Refining an antibody against bovine STARD5

The target is StAR-related lipid transfer protein 5 (STARD5) from Bos taurus: MDLATAAQVSEAVAEKMLQYRRDKSGWKICREGNGVSVSWRPSVEFPGNLYKGEGIVNGTPEQVWDCVKPLAGTLRAQWDENVNSFEIIESLTDTLLFSRTTTPSAVMKLISPRDFVDLILVRTYEDGTISSNAANVEHPSCPPNPAYVRGFNHPCGCFCEPLPGEPNKTSLVTFFQTDLSGYLPQSVVDSFFPRSMAGFYANLEKAVKKFFG

The starting antibody Fv, numbered sequentially along each chain, is: VH: QVQLQESGPGLVRPSQTLSLTCTVSGYSISSGYSWSWVRQPPGRGLEWIGYIYYSGSTTYNPSLKSRVTMLRDTSKNQFSLRLSSVTAADTAVYYCARLEITFRGTVYFDYWGQGSLVTVSS VL: DIQMTQSPSSLSASVGDRVTITCRASQDISSYLNWYQQKPGKAPKLLIYRASSLQSGVPSRFSGSGSGTDFTFTISSLQPEDIATYYCQQSYSTPYTFGQGTKVEIK

This is the structural model for those sequences.
Amino acid sequence: MDLATAAQVSEAVAEKMLQYRRDKSGWKICREGNGVSVSWRPSVEFPGNLYKGEGIVNGTPEQVWDCVKPLAGTLRAQWDENVNSFEIIESLTDTLLFSRTTTPSAVMKLISPRDFVDLILVRTYEDGTISSNAANVEHPSCPPNPAYVRGFNHPCGCFCEPLPGEPNKTSLVTFFQTDLSGYLPQSVVDSFFPRSMAGFYANLEKAVKKFFG
Amino acid sequence: QVQLQESGPGLVRPSQTLSLTCTVSGYSISSGYSWSWVRQPPGRGLEWIGYIYYSGSTTYNPSLKSRVTMLRDTSKNQFSLRLSSVTAADTAVYYCARLEITFRGTVYFDYWGQGSLVTVSS
Amino acid sequence: DIQMTQSPSSLSASVGDRVTITCRASQDISSYLNWYQQKPGKAPKLLIYRASSLQSGVPSRFSGSGSGTDFTFTISSLQPEDIATYYCQQSYSTPYTFGQGTKVEIK
């Protein structure tokens, strides 16, 4: 996929992410605690849910971004229990790339390891917000691998936002709408994402302290 | 309902510039999608010429890039094609078309104009 | 540039017949291939996107399959209104390129 095509696709994903960030209606809270809120609504992209995570992380926006960024030099795989590996397959620019992510087994091995092939765009905004914007694509270098169930990310990512007047705190808003594929009970899937998102924020807090504290 | 309509001269002399305009109704060309020109020589297949992205950037077929310019007029909701130094080989039906972009990495032409035949002849 | 080769260039079949058209890409394009129908004097119409996804409002007798370099388009039961030229088009990389077309006629 050339730069022109990837730019069009990734810009469409980023615009959809902004729509999710700005839309205040239709969200139902499914998990709340420890300064973190997880909300959901039906996805329009697939027969599943769009999840929104909201939380304040104790760290500067730069420190939090270094822990979550889907770019070269990320710390993500060192601390995120849901990321076994993150591999950059092809970089078109410093902020537009193809990646393959693998996940470990989860829920006492009810969810076997998955891999995801995504087109990723990183945007910066005038207020200092940085967003990651990802969605599933196919790449000839990453055909299906029988060691993994191929998952599919519909438009997903995060907004890493400065808080005015609070330089050592960061607002992190996350969006996930992931088709795990395979033969999984819906009740397992529906409990997995909110729990994993809450755990992500808790582990991120520890990671920022460990790497920058 | 989205509609596209080509307009411009049907006859152009060799070495001159071919100019066409696509008028779009039912959607603002600055709000989304890519806006494209595709041509079809008589009795032959389709050739993509280029597009203008809704933000204003352009991408052209390398085989035509040295002779092609695409512009837009957002106040009239129009985009245009200029092809310089034409020859008889540029005789074709010229279509304007909207390029739909999906999140799954697919782009396709979903709305087309009716086409405008441009003949290059002395 | 990615070359798209269709086969056959033309065919003639009876109403009710199964019709198959193939398209080969000069390089691996994953599933990024579309199929269009063009009736005489009309603009092309999208039938199938991303190799196998049926566009809204398109009859279910139309289908597509394939990935990589080899793709197939099928009309399960040919109807009189299906007289047209059919084009494949890759959307993997610019310049977006079309096959040369396959003209379908009724015997």

All structures and outcomes here come from computed predictions, with no affinity measured.

The first variant changes heavy isoleucine 101 to valine and heavy phenylalanine 103 to methionine. Predicted binding is about the same, so the starting design remains the reference, the best design so far. In the third heavy loop, Val101 keeps isoleucine's contacts with target Gln8 and Val9. Heavy Met103 covers target Ala12, Val13, Lys16 and Pro155, losing only Glu45, which suggests this largely nonpolar patch needs no aromatic ring.

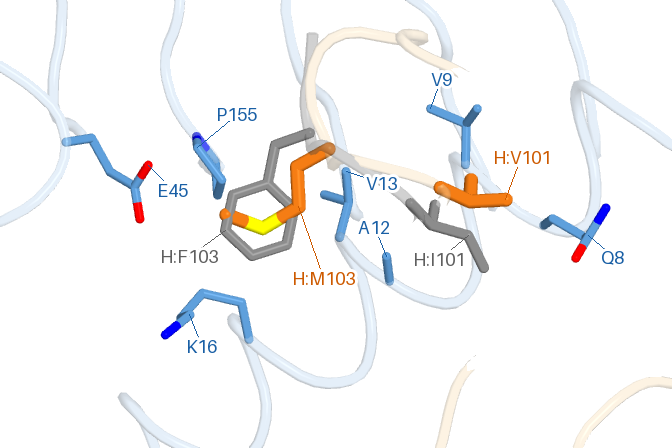
Heavy isoleucine 101 to valine and phenylalanine 103 to methionine, with old side chains gray, new ones orange, and target residues including Gln8, Val9 and Val13 blue. In every panel, a dashed line is a polar contact in that particular model; the text counts only contacts that most of the models share.

The next variant changes heavy isoleucine 101 to valine, heavy phenylalanine 103 to leucine and light tyrosine 96 to tryptophan. Predicted binding is probably weaker, and the reference stands. Heavy Val101 adds target Ala12, while heavy Leu103 covers the same patch as methionine. Light Tyr96 hydrogen-bonds to target Thr5 and Gln8, but tryptophan holds only Thr5. The antibody also shifts on the target, perhaps to accommodate the larger ring.

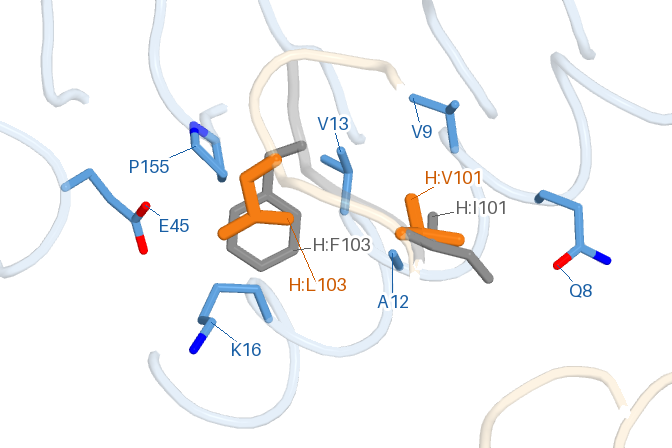
Heavy isoleucine 101 to valine and phenylalanine 103 to leucine, beside target Val9, Ala12 and Val13.

Another variant combines heavy isoleucine 101 to valine and phenylalanine 103 to leucine with heavy glycine 105 to alanine. The modelled interface improves greatly, making this the reference. Heavy Val101 and Leu103 make the contacts just seen. Where glycine only brushes the target, heavy Ala105 rests against target Val137. Its methyl group may fill a gap or steady the loop, though the gain belongs to the three replacements together.

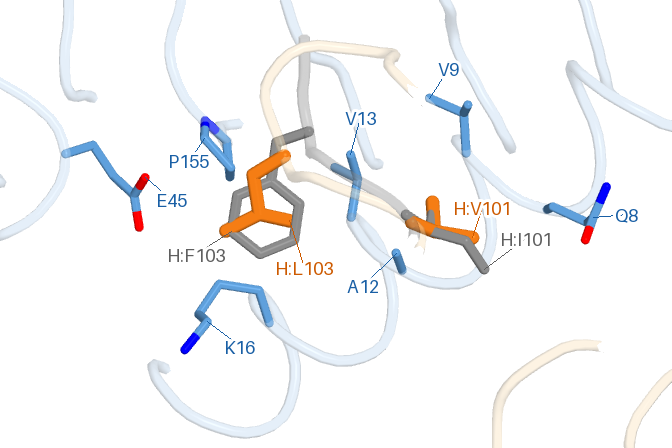
Heavy isoleucine 101 to valine and phenylalanine 103 to leucine, with target Gln8, Ala12 and Pro155.

Heavy leucine 103 to phenylalanine, heavy alanine 105 to glycine and light serine 91 to threonine are together predicted to weaken binding, and are dropped. Phenylalanine regains target Glu45, but the packing on target Val137 disappears and heavy Val101 loses target Ala12. Light position 91 only grazes target Thr5 either way, so the heavy reversions seem the likelier cause.

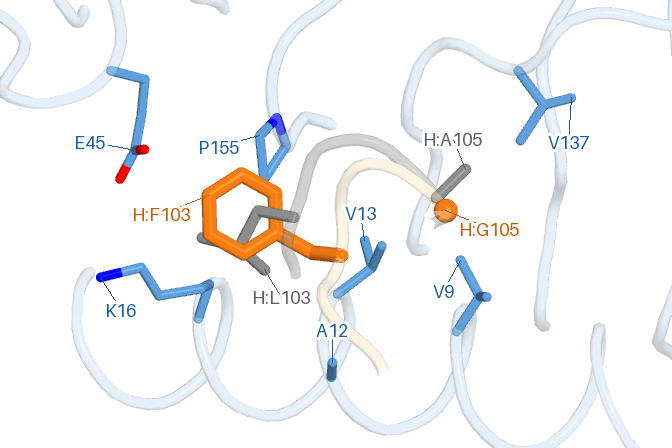
Heavy leucine 103 to phenylalanine and alanine 105 to glycine, near target Ala12, Glu45 and Val137.

With heavy tyrosine 54 to arginine, heavy alanine 105 to glycine and light glutamine 55 to glutamate, predicted binding is slightly weaker, leaving the reference in place. Heavy Arg54 forms a salt bridge with target Glu15, where tyrosine made little contact, and light Glu55 stays off the interface. Losses may outweigh that bridge: the packing on target Val137, heavy Arg104's hydrogen bond to the target Glu45 backbone, and light Arg50's salt bridge with target Glu138.

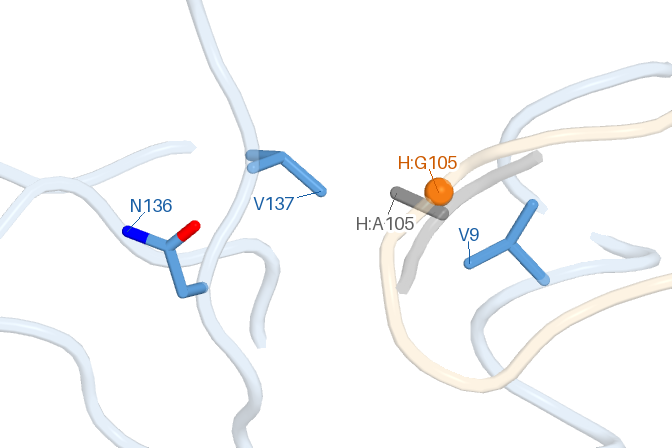
Heavy alanine 105 to glycine, near target Val9, Asn136 and Val137.

Next come heavy threonine 102 to proline, arginine 104 to tyrosine and alanine 105 to glycine. The modelled interface deteriorates, and none is kept. Heavy Tyr104 trades arginine's bond to target Glu45 for broad packing on target Ala135, Asn136, Phe152, His154 and Pro155, plus a hydrogen bond to His154. However, packing on target Val137 is lost, as is heavy Val101's contact with target Ala12. Proline makes no lasting contact but may constrain the loop unfavorably.

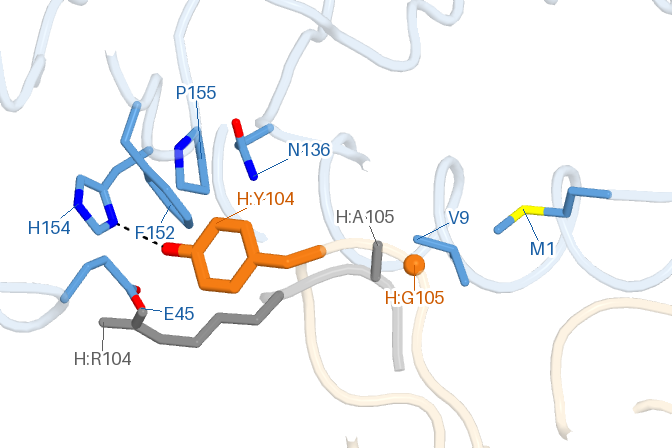
Heavy arginine 104 to tyrosine and alanine 105 to glycine, with target Glu45, Phe152 and His154.

A related variant changes heavy threonine 102 to lysine, arginine 104 to tyrosine and alanine 105 to glycine, along with light tyrosine 92 to tryptophan. Predicted binding is slightly stronger, and this becomes the reference. Heavy Tyr104 occupies the same site, now without a nearby proline, while heavy Lys102 skims target Val9. Light Trp92 retains target Met1 and Pro140 and extends to Phe98 and His139. Elsewhere, heavy Ser34 and Tyr51 lose their hydrogen bonds to target Gln8 as contacts form with target Asp2 and Ala4. The added aromatic packing may narrowly outweigh the losses.

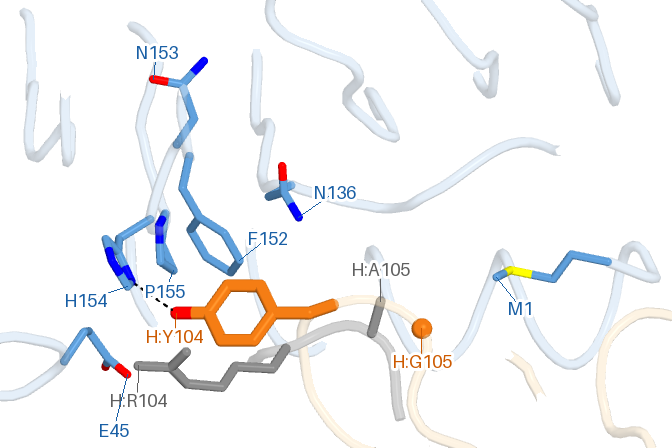
Heavy arginine 104 to tyrosine and alanine 105 to glycine, beside target Asn136, His154 and Pro155.

Heavy lysine 102 to methionine with light serine 31 to lysine is predicted to be harmful, so the reference holds. Heavy position 102 remains marginal. In the first light loop, Ser31 hydrogen-bonds to target Glu138 through both backbone and side chain, whereas lysine merely lies against it. Losing those bonds probably matters, and the opposite charges yield no salt bridge in return.

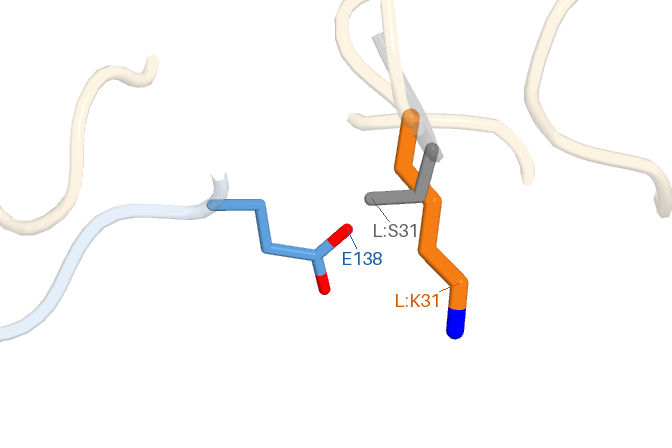
Light serine 31 to lysine, beside target Glu138.

The following variant changes heavy isoleucine 29 to phenylalanine, serine 55 to arginine, glutamate 100 to threonine and lysine 102 to threonine, plus light tryptophan 92 to tyrosine. Predicted binding hardly moves, and the variant is set aside. Heavy Arg55 gains a salt bridge with target Glu11, and the bonds to target Gln8 return, but light Tyr92 gives up target Phe98 and His139. These effects may cancel; the other replacements make little or no contact.

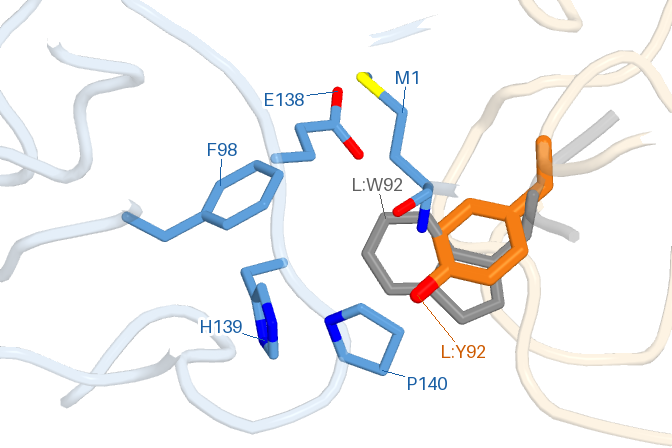
Light tryptophan 92 to tyrosine, with target Met1, Phe98, His139 and Pro140.

Heavy serine 55 to arginine, light glutamine 55 to glutamate and light tryptophan 92 to tyrosine are jointly predicted to be harmless but no help, so the reference stays. The smaller ring again covers less of the target, and light Glu55 makes no stable contact. Heavy Arg55 pairs with target Glu11 but also approaches target Arg123, whose like charge may offset the attraction.

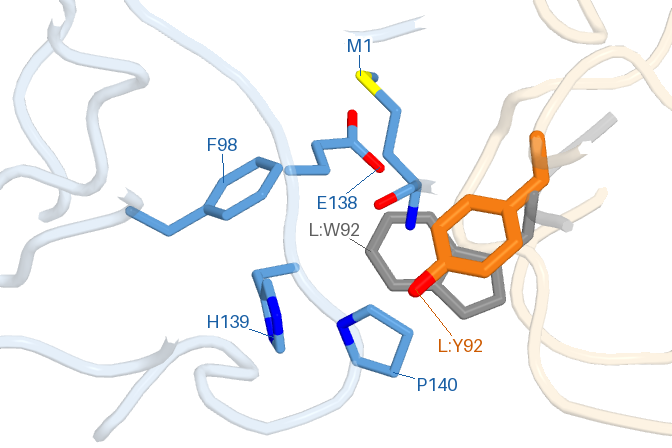
Light tryptophan 92 to tyrosine, near target Met1, His139 and Pro140.

Heavy glutamate 100 to glutamine and lysine 102 to threonine come next, with light glutamine 55 to glutamate and serine 91 to threonine. The combination is predicted to strengthen binding and becomes the reference. Direct contacts do not explain this, since only heavy Thr102 even brushes the target. Heavy Ser34 and Tyr51 regain their bonds to target Gln8, and light Ser93 bonds to the target Asp2 backbone, but the previous variant does likewise without benefit. An indirect effect on loop shape or charge is possible.

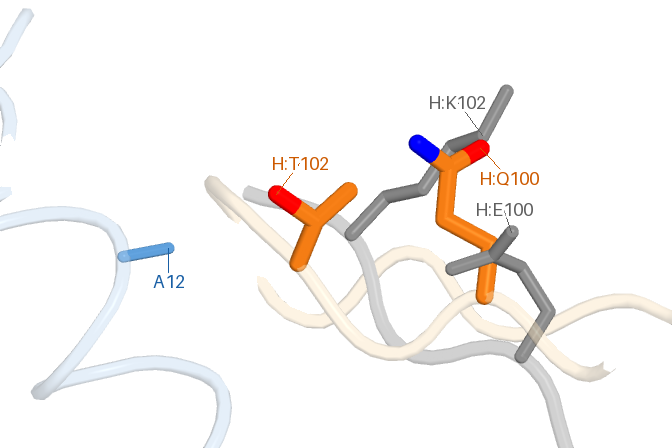
Heavy glutamate 100 to glutamine and lysine 102 to threonine, with target Ala12.

After heavy valine 101 to glutamine and light serine 30 to threonine, the modelled interface deteriorates, and both are discarded. Heavy position 101 moves its contact from target Gln8 to Val9, a nonpolar partner that may suit glutamine poorly. Light Thr30 reaches beyond target Glu138 to His139 and Pro140, yet light Arg50 loses its salt bridge to target Glu138 and light Ser93 its bond to target Asp2. The extra packing apparently cannot compensate.

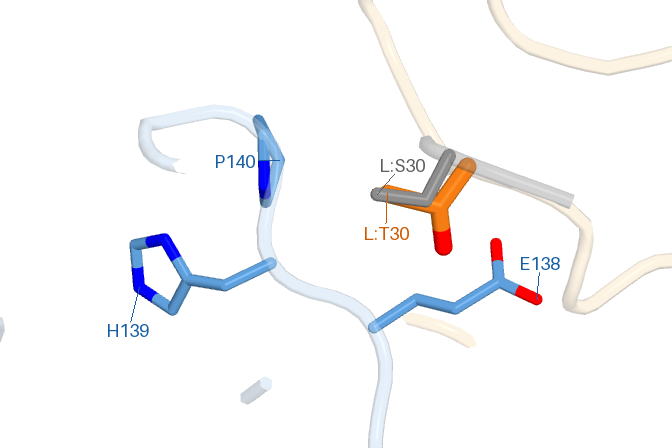
Light serine 30 to threonine, beside target Glu138, His139 and Pro140.

A further variant changes heavy threonine 102 to tyrosine, heavy glycine 105 to glutamine and light aspartate 28 to isoleucine. Predicted binding is far weaker, and the reference is retained. Heavy Tyr102 takes over target Ala12, Val13 and Pro155 from heavy Leu103, while heavy Gln105 presses against target Val9 and Ala135 through Val137. Light position 28 contacts target Pro140 as before. The added bulk probably rearranges the heavy loop, dislodging its leucine.

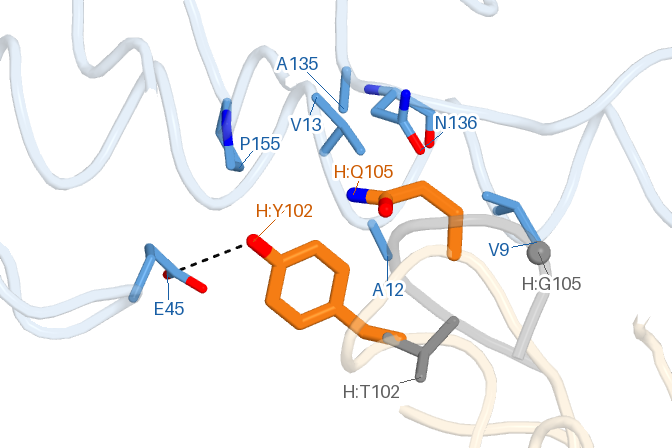
Heavy threonine 102 to tyrosine and glycine 105 to glutamine, with target Ala12, Val13, Asn136 and Pro155.

Heavy tyrosine 54 to histidine, heavy serine 55 to arginine and light threonine 91 to serine leave predicted binding essentially unchanged and are not adopted. Histidine loses tyrosine's hydrogen bond to target Glu11, while heavy Arg55 bridges to target Glu11 and Glu15, again close to Arg123. Light position 91 stays off the target, and light Tyr32 loses target Met1. Gains and losses appear to balance.

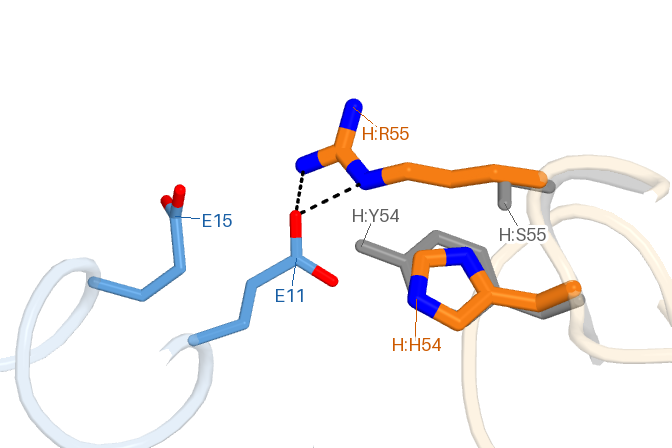
Heavy tyrosine 54 to histidine and serine 55 to arginine, near target Glu11 and Glu15.

The best design overall is: VH: QVQLQESGPGLVRPSQTLSLTCTVSGYSISSGYSWSWVRQPPGRGLEWIGYIYYSGSTTYNPSLKSRVTMLRDTSKNQFSLRLSSVTAADTAVYYCARLQVTLYGTVYFDYWGQGSLVTVSS VL: DIQMTQSPSSLSASVGDRVTITCRASQDISSYLNWYQQKPGKAPKLLIYRASSLESGVPSRFSGSGSGTDFTFTISSLQPEDIATYYCQQTWSTPYTFGQGTKVEIK

It differs from the start by heavy Gln100, Val101, Leu103 and Tyr104 and light Glu55, Thr91 and Trp92. Its predicted binding is far stronger, and its interface is modelled with confidence.

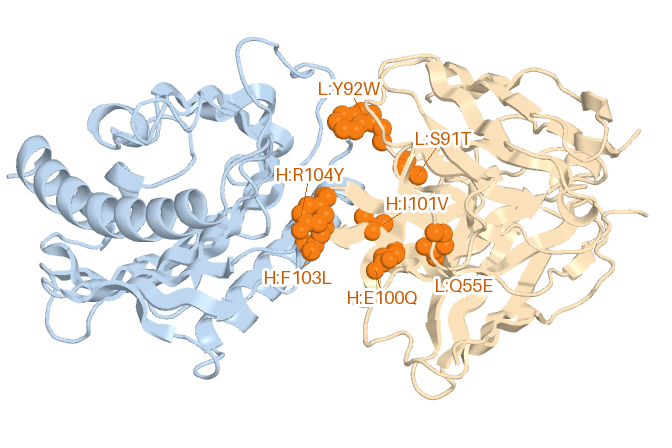
The final complex, with the target pale blue, the antibody pale orange and side chains that differ from the start as orange spheres.

Against this target, the predictions favor compact nonpolar side chains at heavy 101 and 103, along the target helix bearing Gln8, Ala12 and Val13. They also favor a small residue at heavy 105: alanine alongside heavy Arg104, or glycine in the best design, where heavy Tyr104 lies against target Phe152 and His154. Light 92 suits either tyrosine or tryptophan over target Met1 and Pro140. The polar contacts to preserve run from light Ser31, Tyr32 and Arg50 to target Glu138, light Ser93 and Thr94 to target Asp2, and light Tyr96 to target Thr5. Heavy Ser34, Tyr51, Tyr53 and Tyr54 add hydrogen bonds to target Gln8 and Glu11.

The predictions argue against proline or tyrosine at heavy 102, glutamine at heavy 101 or 105, lysine at light 31 and probably tryptophan at light 96, although each appears only alongside other replacements. Variants adding salt bridges to target Glu11 or Glu15 bring no net predicted gain.